Substitutions in an antibody against a DUF2442 protein

The target was a bacterial DUF2442 domain-containing protein. Its binding site spanned strands, loops and a helix, mixing acidic side chains with hydrophobic ones.

Target sequence: MDRATPLIRSVATPAHARVSIDASDGNRYEADLSSLSAVYCFPPDAAEWSRVSIDSDGLALVWASGFEVHVDQIIGLATRAEPIASRMVRS

Starting antibody Fv: VH: EVQLQQSGAELVKPGASVKLSCKASGYTFTDYYIHWVKQRPGRGLEWIGRILVKYGYTKYNLKFKSKATLTVDKPSSTAYMQLSSLTSEDSAVYYCARSFRFFGSILDYWGQGTTLTVSS VL: QAVVTQESALTTSPGETVTLTCRSSTGAVAEDYSANWVQEKPRHLFTGLIGGTSNRFPGVPARFSGSLIGNKAALTITGAQTEDEAIYFCALVYQRVWVFGGGTKLTVL

Co-folded model of the target and the binder:
């Protein structure tokens, strides 16, 4: 138990089957979810793919179709992980 | 064939805790959530919560968040629900049911239920 | 918080078409919701029928169909049979939280 699971703070869908998330661990993960394209309810095109939300507990992405992916699965499929740039916030 | 085999009936006293089990067979346990559902006569069904078996990740109905704790043991393909600080309101039949981890809107297979009686 | 409402009882006859409905107290059952339908027969025999609003579980007879109409979910039994006499529960799922209705007792005479 004890290991904190990162929360999803924001999500982008740069292309069909691809996501970019900013996680609470200070990293940005880019993942290619096309390996899941055979799953029933996988959103079939970019328009449906963009209809994604972050679940209320921050632990999963949920699509309007009912397709869902837990943050640990996103991280496990990530093709790129990089620190979110830290700079002083300007008003 | 998919099967969810639940533990036998329990008779417990108020204030105690109980741990109910749900043993899965006939499928890849880590590809699924296990959900728990409470049934009282005349009160319908109440969803307690679920656990994502692969990662141990839980989501609870807020009503049950301080009552129920969901865990899994992957080597034995068994899910558990612990109910704490039992009262007569916890007397019910409890079911486990599964849903696919990438599409959690279908409770396709259900266990046979475990009857819990909390007697004062 | 949300209350899911179903008809308490419906009566039909063999061969007839009957529709059970399911609605949320907090608003329209829009595309953000997913409906799940479960059949309970005597001795607590629960069988999943429909999930994701319209997806029939394998092995469920084709006479069962699910739909989302306006602000309600619906289960339609086309050509009801005597073995369909049961209690039918709807659950509406929103942001992975399940809320069950009170169940509809279907009598087939």
């Amino acid at each position: 138990m004890d290991r904190a699971t990162p929360l999803i703070r924001s999500v982008a869908t740069p292309a069909h089957a691809r996501v970019s998330i900013d996680a609470s661990d200070g990293n940005r993960y880019e993942a290619d979810l096309s390996s899941l394209s055979a799953v029933y309810c996988f959103p079939p095109d970019a328009a449906e793919w963009s209809r994604v939300s972050i679940d209320s507990d921050g632990l999963a992405l949920v699509w309007a179709s009912g397709f869902e992916v837990h943050v640990d699965q996103i991280i496990g499929l990530a093709t790129r992980a990089e620190p979110i740039a830290s700079r002083m916030v300007r008003s | 064939e998919v099967q969810l085999q639940q533990s036998g009936a329990e008779l417990v006293k108020p204030g105690a805790s109980v741990k109910l089990s749900c043993k899965a067979s006939g499928y890849t346990f880590t590809d699924y959530y296990i959900h728990w559902v409470k049934q009282r006569p005349g009160r319908g069904l109440e969803w307690i919560g679920r656990i994502l078996v692969k990662y141990g990740y839980t989501k609870y109905n807020l009503k049950f968040k301080s009552k129920a704790t969901l865990t899994v043991d992957k080597p034995s393909s068994t899910a558990y629900m612990q109910l704490s600080s039992l009262t007569s309101e916890d007397s019910a039949v409890y079911y486990c049911a599964r849903s696919f981890r990438f599409f959690g809107s279908i409770l396709d297979y259900w266990g046979q239920g475990t009857t819990l009686t909390v007697s004062s | 918080q949300a209350v899911v409402t179903q008809e308490s009882a419906l009566t039909t006859s063999p061969g007839e078409t009957v529709t059970l409905t399911c609605r949320s107290s907090t608003g329209a059952v829009a595309e953000d919701y997913s409906a799940n339908w479960v059949q309970e027969k005597p001795r607590h025999l629960f069988t999943g029928l429909i999930g994701g609003t319209s997806n029939r579980f394998p092995g469920v007879p084709a006479r069962f169909s699910g739909s989302l109409i306006g602000n309600k979910a619906a289960l339609t039994i086309t050509g009801a049979q005597t073995e369909d006499e049961a209690i039918y529960f709807c659950a509406l799922v929103y942001q992975r939280v399940w809320v069950f209705g009170g169940g509809t007792k279907l009598t087939v005479l």

Every structure and effect on binding described here was computed, not measured. Numbering runs sequentially along each chain. Antibody residues are marked heavy or light, and all others belong to the target. Each step modified the baseline, the best design up to that point.

Step 1 combined heavy p.Tyr55Asn and p.Phe102Leu, and predicted affinity decreased sharply. Heavy Phe102 had rested against target Leu36, Val39, Phe67, Val69 and Gln73. Leucine kept the backbone hydrogen bond to Glu68 but reached only Leu36 and Val39, probably underfilling this hydrophobic patch. Heavy Asn55 exchanged packing on Asp72 for a hydrogen bond, which may also have mattered.

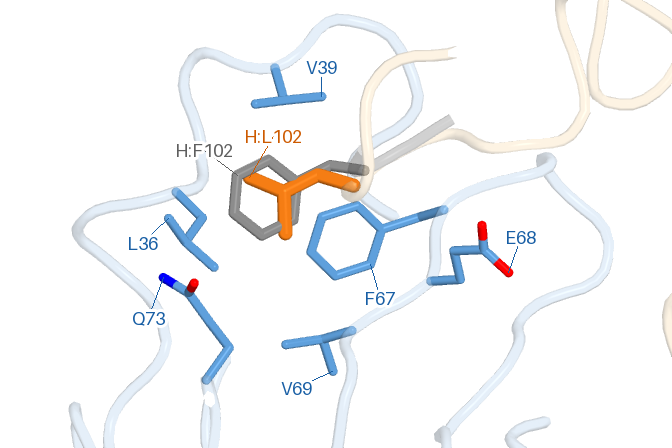
Heavy p.Phe102Leu near Leu36, Val39 and Phe67, with the old side chain gray, the new orange and target residues blue. Each close-up shows one of several predicted models, with close polar atoms joined by dashes; a bond that most other predictions lack is treated as absent in the text.

Step 2, heavy p.Tyr55Lys with light p.Asn55Asp, ranked far worse. Heavy Lys55 lay against Asp72, as tyrosine had, without forming a salt bridge. Light position 55 moved from Tyr40 to Cys41, and heavy Arg101 lost its hydrogen bond to Gln73. New contacts elsewhere apparently did not compensate.

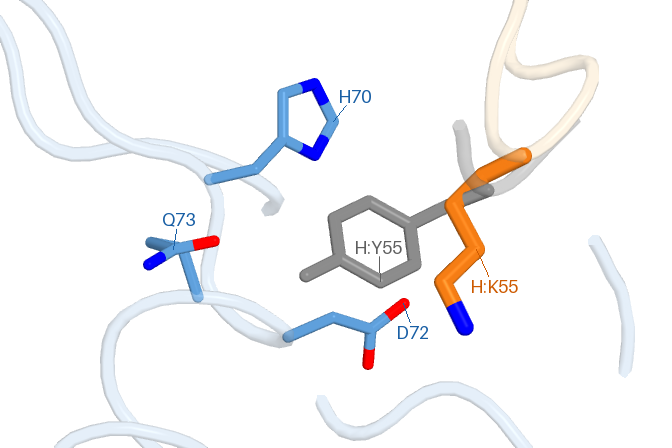
Heavy p.Tyr55Lys beside His70, Asp72 and Gln73.

Step 3 introduced heavy p.Leu52Asn and p.Tyr57Gln, with a strongly negative predicted effect. Both original side chains had leaned on His70. Heavy Asn52 only grazed it, while heavy Gln57 kept Leu59 but lost Thr5 and His70. Uncovering the histidine at both positions was plausibly costly. The starting design remained the baseline.

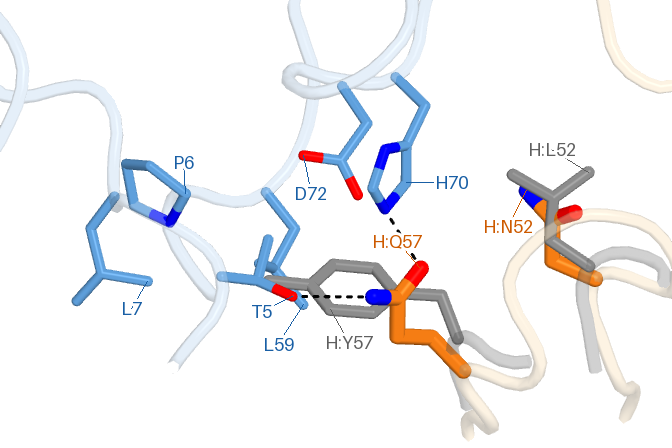
Heavy p.Leu52Asn and p.Tyr57Gln near Thr5, Leu59 and His70.

Step 4 paired heavy p.Phe103Ser with light p.Gln95Asp. Predicted affinity increased, and both were carried forward. Heavy Ser103 retained contact with Tyr40 while giving up Cys41 and Gly66. Where glutamine had only brushed the target, light Asp95 hydrogen-bonded to the backbone and side chain of Ser56. These bonds may have outweighed repulsion from nearby Asp55, although neither substitution was tested alone.

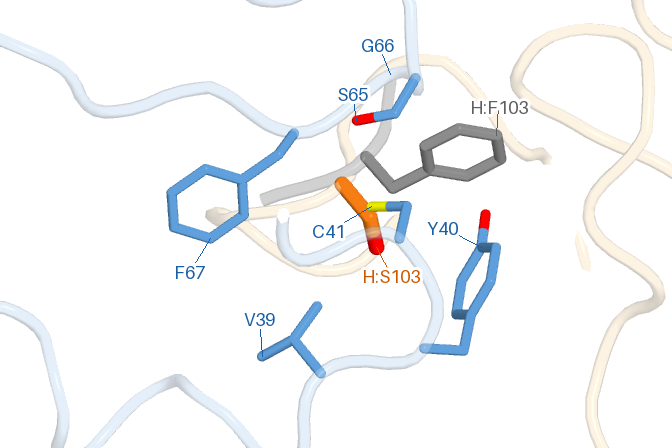
Heavy p.Phe103Ser near Tyr40, Cys41 and Gly66.

In step 5, heavy p.Leu52Glu, p.Tyr57Leu and p.Gly104Ile ranked far worse than the new baseline. The complex could not be modelled reliably, so its contacts were unknown. Previously, heavy Leu52 and heavy Tyr57 had covered His70, and heavy Gly104 had skimmed Gly66 and Glu68, where a branched side chain might not fit.

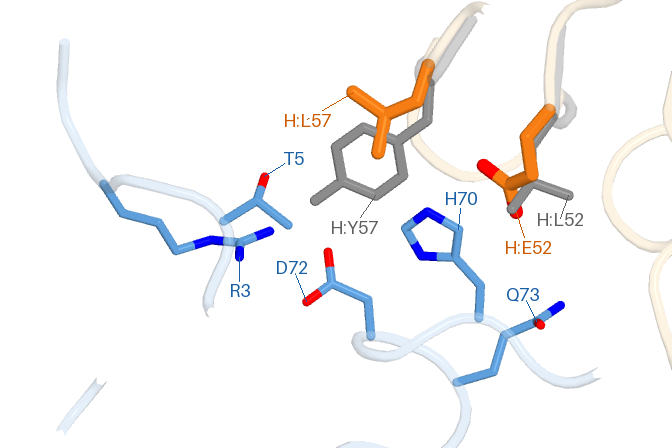
Heavy p.Leu52Glu and p.Tyr57Leu, laid onto the earlier pose near Thr5, His70 and Asp72.

Step 6 brought heavy p.Tyr33Asp and p.Tyr57Phe together with light p.Pro58Phe, and predicted affinity decreased. Heavy Tyr33 had touched and hydrogen-bonded to Glu68; aspartate placed a presumably repulsive charge there. Heavy Phe57 kept Thr5 and His70 and reached Met1, but lacked the hydroxyl that had bonded to Thr5 and Asp72. Light position 58 made no lasting contact either way.

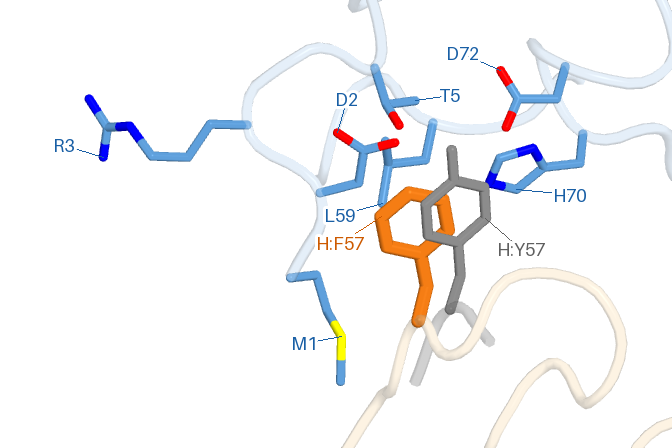
Heavy p.Tyr57Phe among Met1, Thr5, His70 and Asp72.

Step 7, heavy p.Tyr57Gln with light p.Trp98Asn, ranked better and became the baseline. Heavy Gln57 gave up the bonds to Thr5 and Asp72 and settled against Leu59 and His70. Light position 98 had no steady contact before or after, so the contacts did not explain the gain. Glutamine's acceptance here suggested that step 3 had suffered from heavy p.Leu52Asn or from its different background.

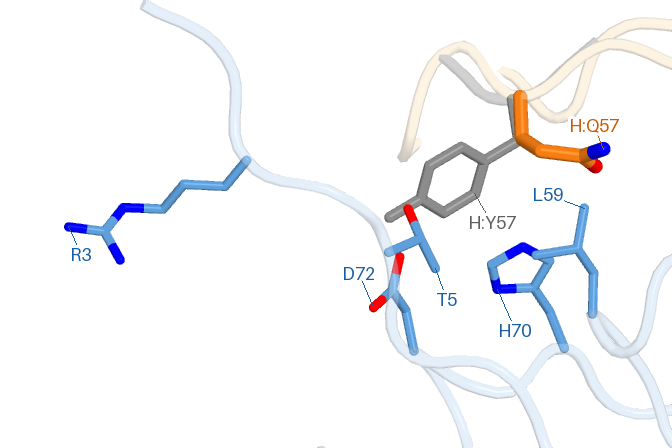
Heavy p.Tyr57Gln near Thr5, Leu59 and His70.

For step 8, heavy p.Arg101Ile with light p.Gly52Phe and p.Phe57Tyr, the predicted effect was negative. Light Phe52 spread over Tyr40, Cys41, Ser65 and Gly66, where glycine had hardly reached the target. However, heavy Ile101 lost the hydrogen bond to Gln73, and light Tyr57 lost both packing and a backbone bond with Tyr40. The added surface apparently did not repay these losses.

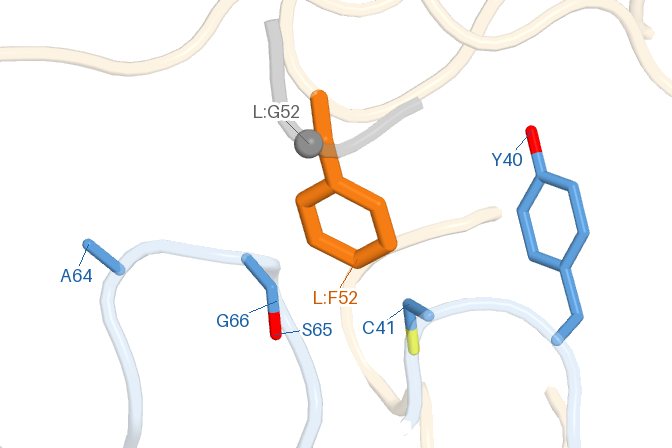
Light p.Gly52Phe beside Tyr40, Cys41, Ser65 and Gly66.

Step 9 tested heavy p.Phe102Tyr and p.Gly104Arg, and predicted affinity decreased steeply. No dependable pose emerged. Tyrosine may have pushed a hydroxyl into the hydrophobic patch around Leu36 and Phe67, or arginine may have crowded Gly66 and Glu68.

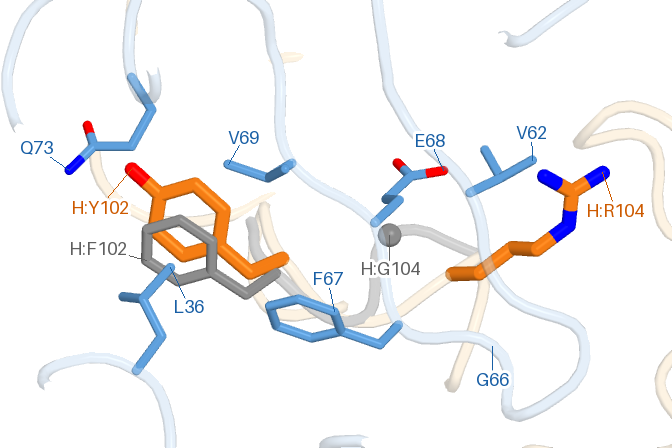
Heavy p.Phe102Tyr and p.Gly104Arg near Leu36, Phe67 and Glu68.

With light p.Gly51Tyr and p.Arg96Trp, step 10 ranked far worse. Light Tyr51, in the framework, gained packing against Tyr40. Light Trp96 still met Val62 and Glu68 but lost arginine's contact with Ala60 and its salt bridge to Asp55. This acidic region probably preferred a positive charge to an aromatic ring.

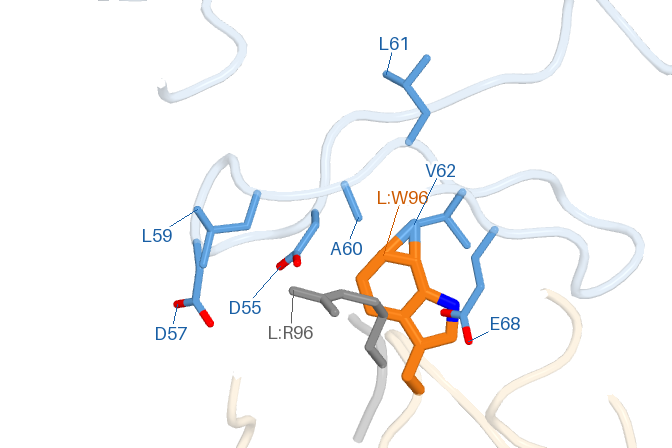
Light p.Arg96Trp among Asp55, Ala60, Val62 and Glu68.

Step 11, heavy p.Gly104Glu with light p.Gly52Asn, had a large negative predicted effect. The antibody could not be placed with confidence. Heavy Gly104 had bordered Glu68 and light Gly52 had bordered Ser65, so crowding at either site or repulsion between glutamates was possible.

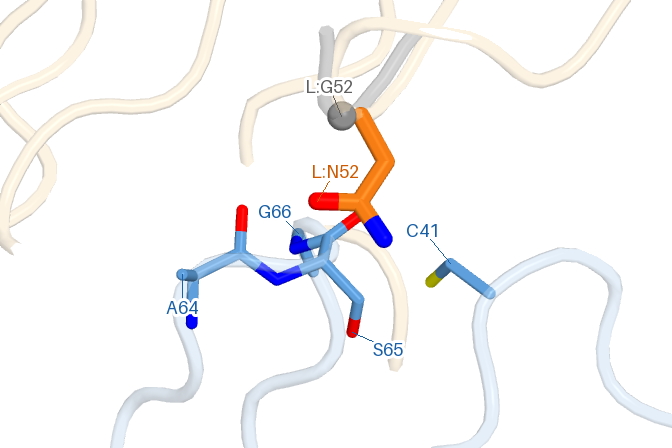
Light p.Gly52Asn, laid onto the earlier pose near Cys41 and Ser65.

Step 12 combined heavy p.Leu52Trp and p.Ser105Arg with light p.Phe57Trp, and ranked much worse. The original residues had sat by His70, Glu68 and Tyr40, respectively. Each replacement was larger, suggesting crowding, but the pose was too uncertain to show it.

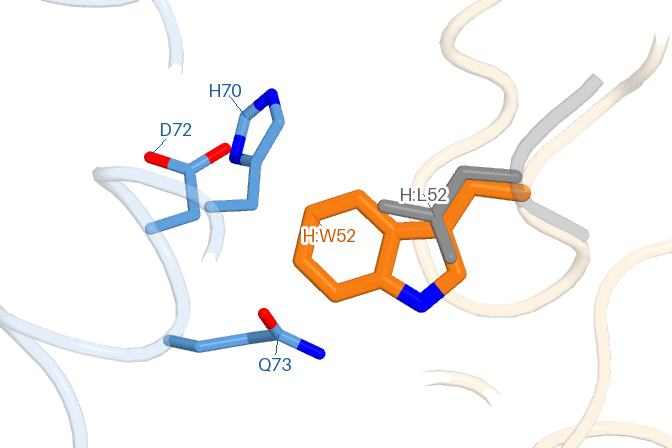
Heavy p.Leu52Trp near His70, Asp72 and Gln73.

Step 13 made heavy p.Ser105Gly and p.Ile106Phe plus light p.Asp32Gly. Predicted affinity increased, and all three joined the baseline. Heavy Phe106 rested on Tyr40, which isoleucine had scarcely reached. Heavy Gly105 lost a faint contact with Glu68, and light Gly32 just brushed Ala64. Elsewhere, heavy Tyr55 bonded to the Asp72 backbone and heavy Gln57 to Thr5, while other hydrogen bonds disappeared. Aromatic packing and loop adjustment may both have contributed.

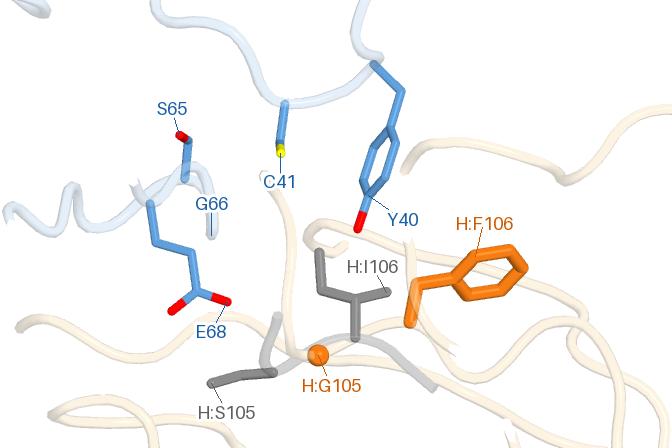
Heavy p.Ile106Phe and p.Ser105Gly near Tyr40, Cys41 and Glu68.

In step 14, heavy p.Tyr55Asn with light p.Tyr33Phe and p.Ser34Asn had a strongly negative predicted effect. The pose shifted, and heavy Asn55 lost tyrosine's hold on Asp72 and Gln73. The light positions had made only marginal contacts around Ala64, making the heavy substitution a likely, though unproven, cause.

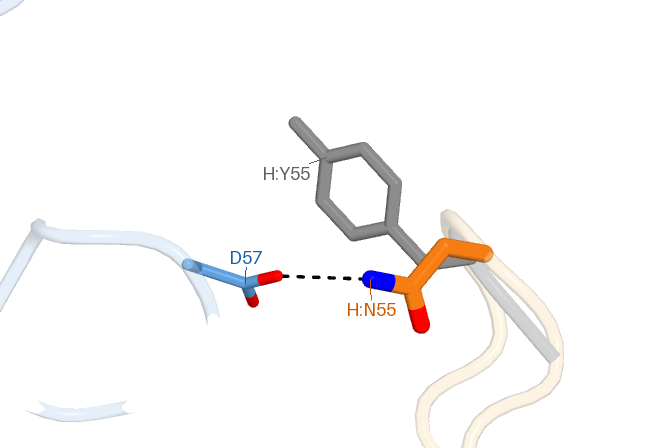
Heavy p.Tyr55Asn with target Asp57, the old antibody laid onto the new pose.

Step 15 paired heavy p.Phe102Leu with light p.Gly51Pro, and predicted affinity decreased greatly. Light Pro51 gained packing on Tyr40, but the pose moved. Heavy Leu102 picked up Val39 while losing Gln73, Leu77 and the backbone bond to Glu68. As in step 1, leucine seemed a poor replacement for the ring.

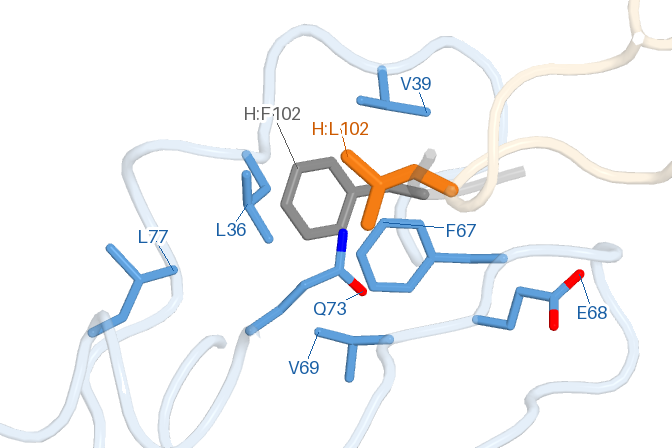
Heavy p.Phe102Leu among Leu36, Phe67, Val69 and Leu77.

The best design came from step 13 and ranked far better than the start, with a confidently predicted interface. It carried heavy p.Tyr57Gln, p.Phe103Ser, p.Ser105Gly and p.Ile106Phe, and light p.Asp32Gly, p.Gln95Asp and p.Trp98Asn.

Final antibody Fv: VH: EVQLQQSGAELVKPGASVKLSCKASGYTFTDYYIHWVKQRPGRGLEWIGRILVKYGQTKYNLKFKSKATLTVDKPSSTAYMQLSSLTSEDSAVYYCARSFRFSGGFLDYWGQGTTLTVSS VL: QAVVTQESALTTSPGETVTLTCRSSTGAVAEGYSANWVQEKPRHLFTGLIGGTSNRFPGVPARFSGSLIGNKAALTITGAQTEDEAIYFCALVYDRVNVFGGGTKLTVL

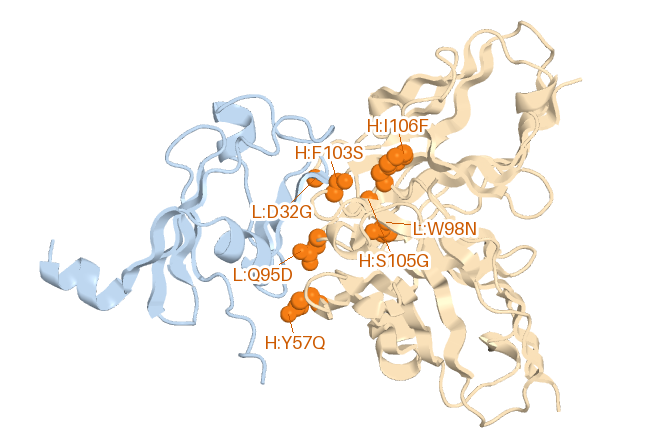
The final complex, with the target pale blue, the antibody pale orange and substituted side chains as orange spheres.

Because substitutions always came in groups, preferences at single positions remained inferences. The predictions favored an aromatic anchor, heavy Phe102, against Leu36, Phe67, Val69 and Leu77, with heavy Phe106 on Tyr40. They also favored hydrophobic heavy Leu52 over His70 and heavy Tyr55 along Asp72 and Gln73. On the acidic side, they favored positive light Arg96 and heavy Lys59 facing the loop bearing Asp55 and Asp57, with light Asp95 accepting hydrogen bonds from Ser56. Small residues suited heavy positions 103 to 105.

Designs ranked worse when they shrank or hydroxylated heavy Phe102, replaced heavy Leu52 or heavy Tyr55, enlarged heavy Gly104 or the glycines at light 51 and 52, removed the charge of light Arg96, or placed an acid beside target Glu68.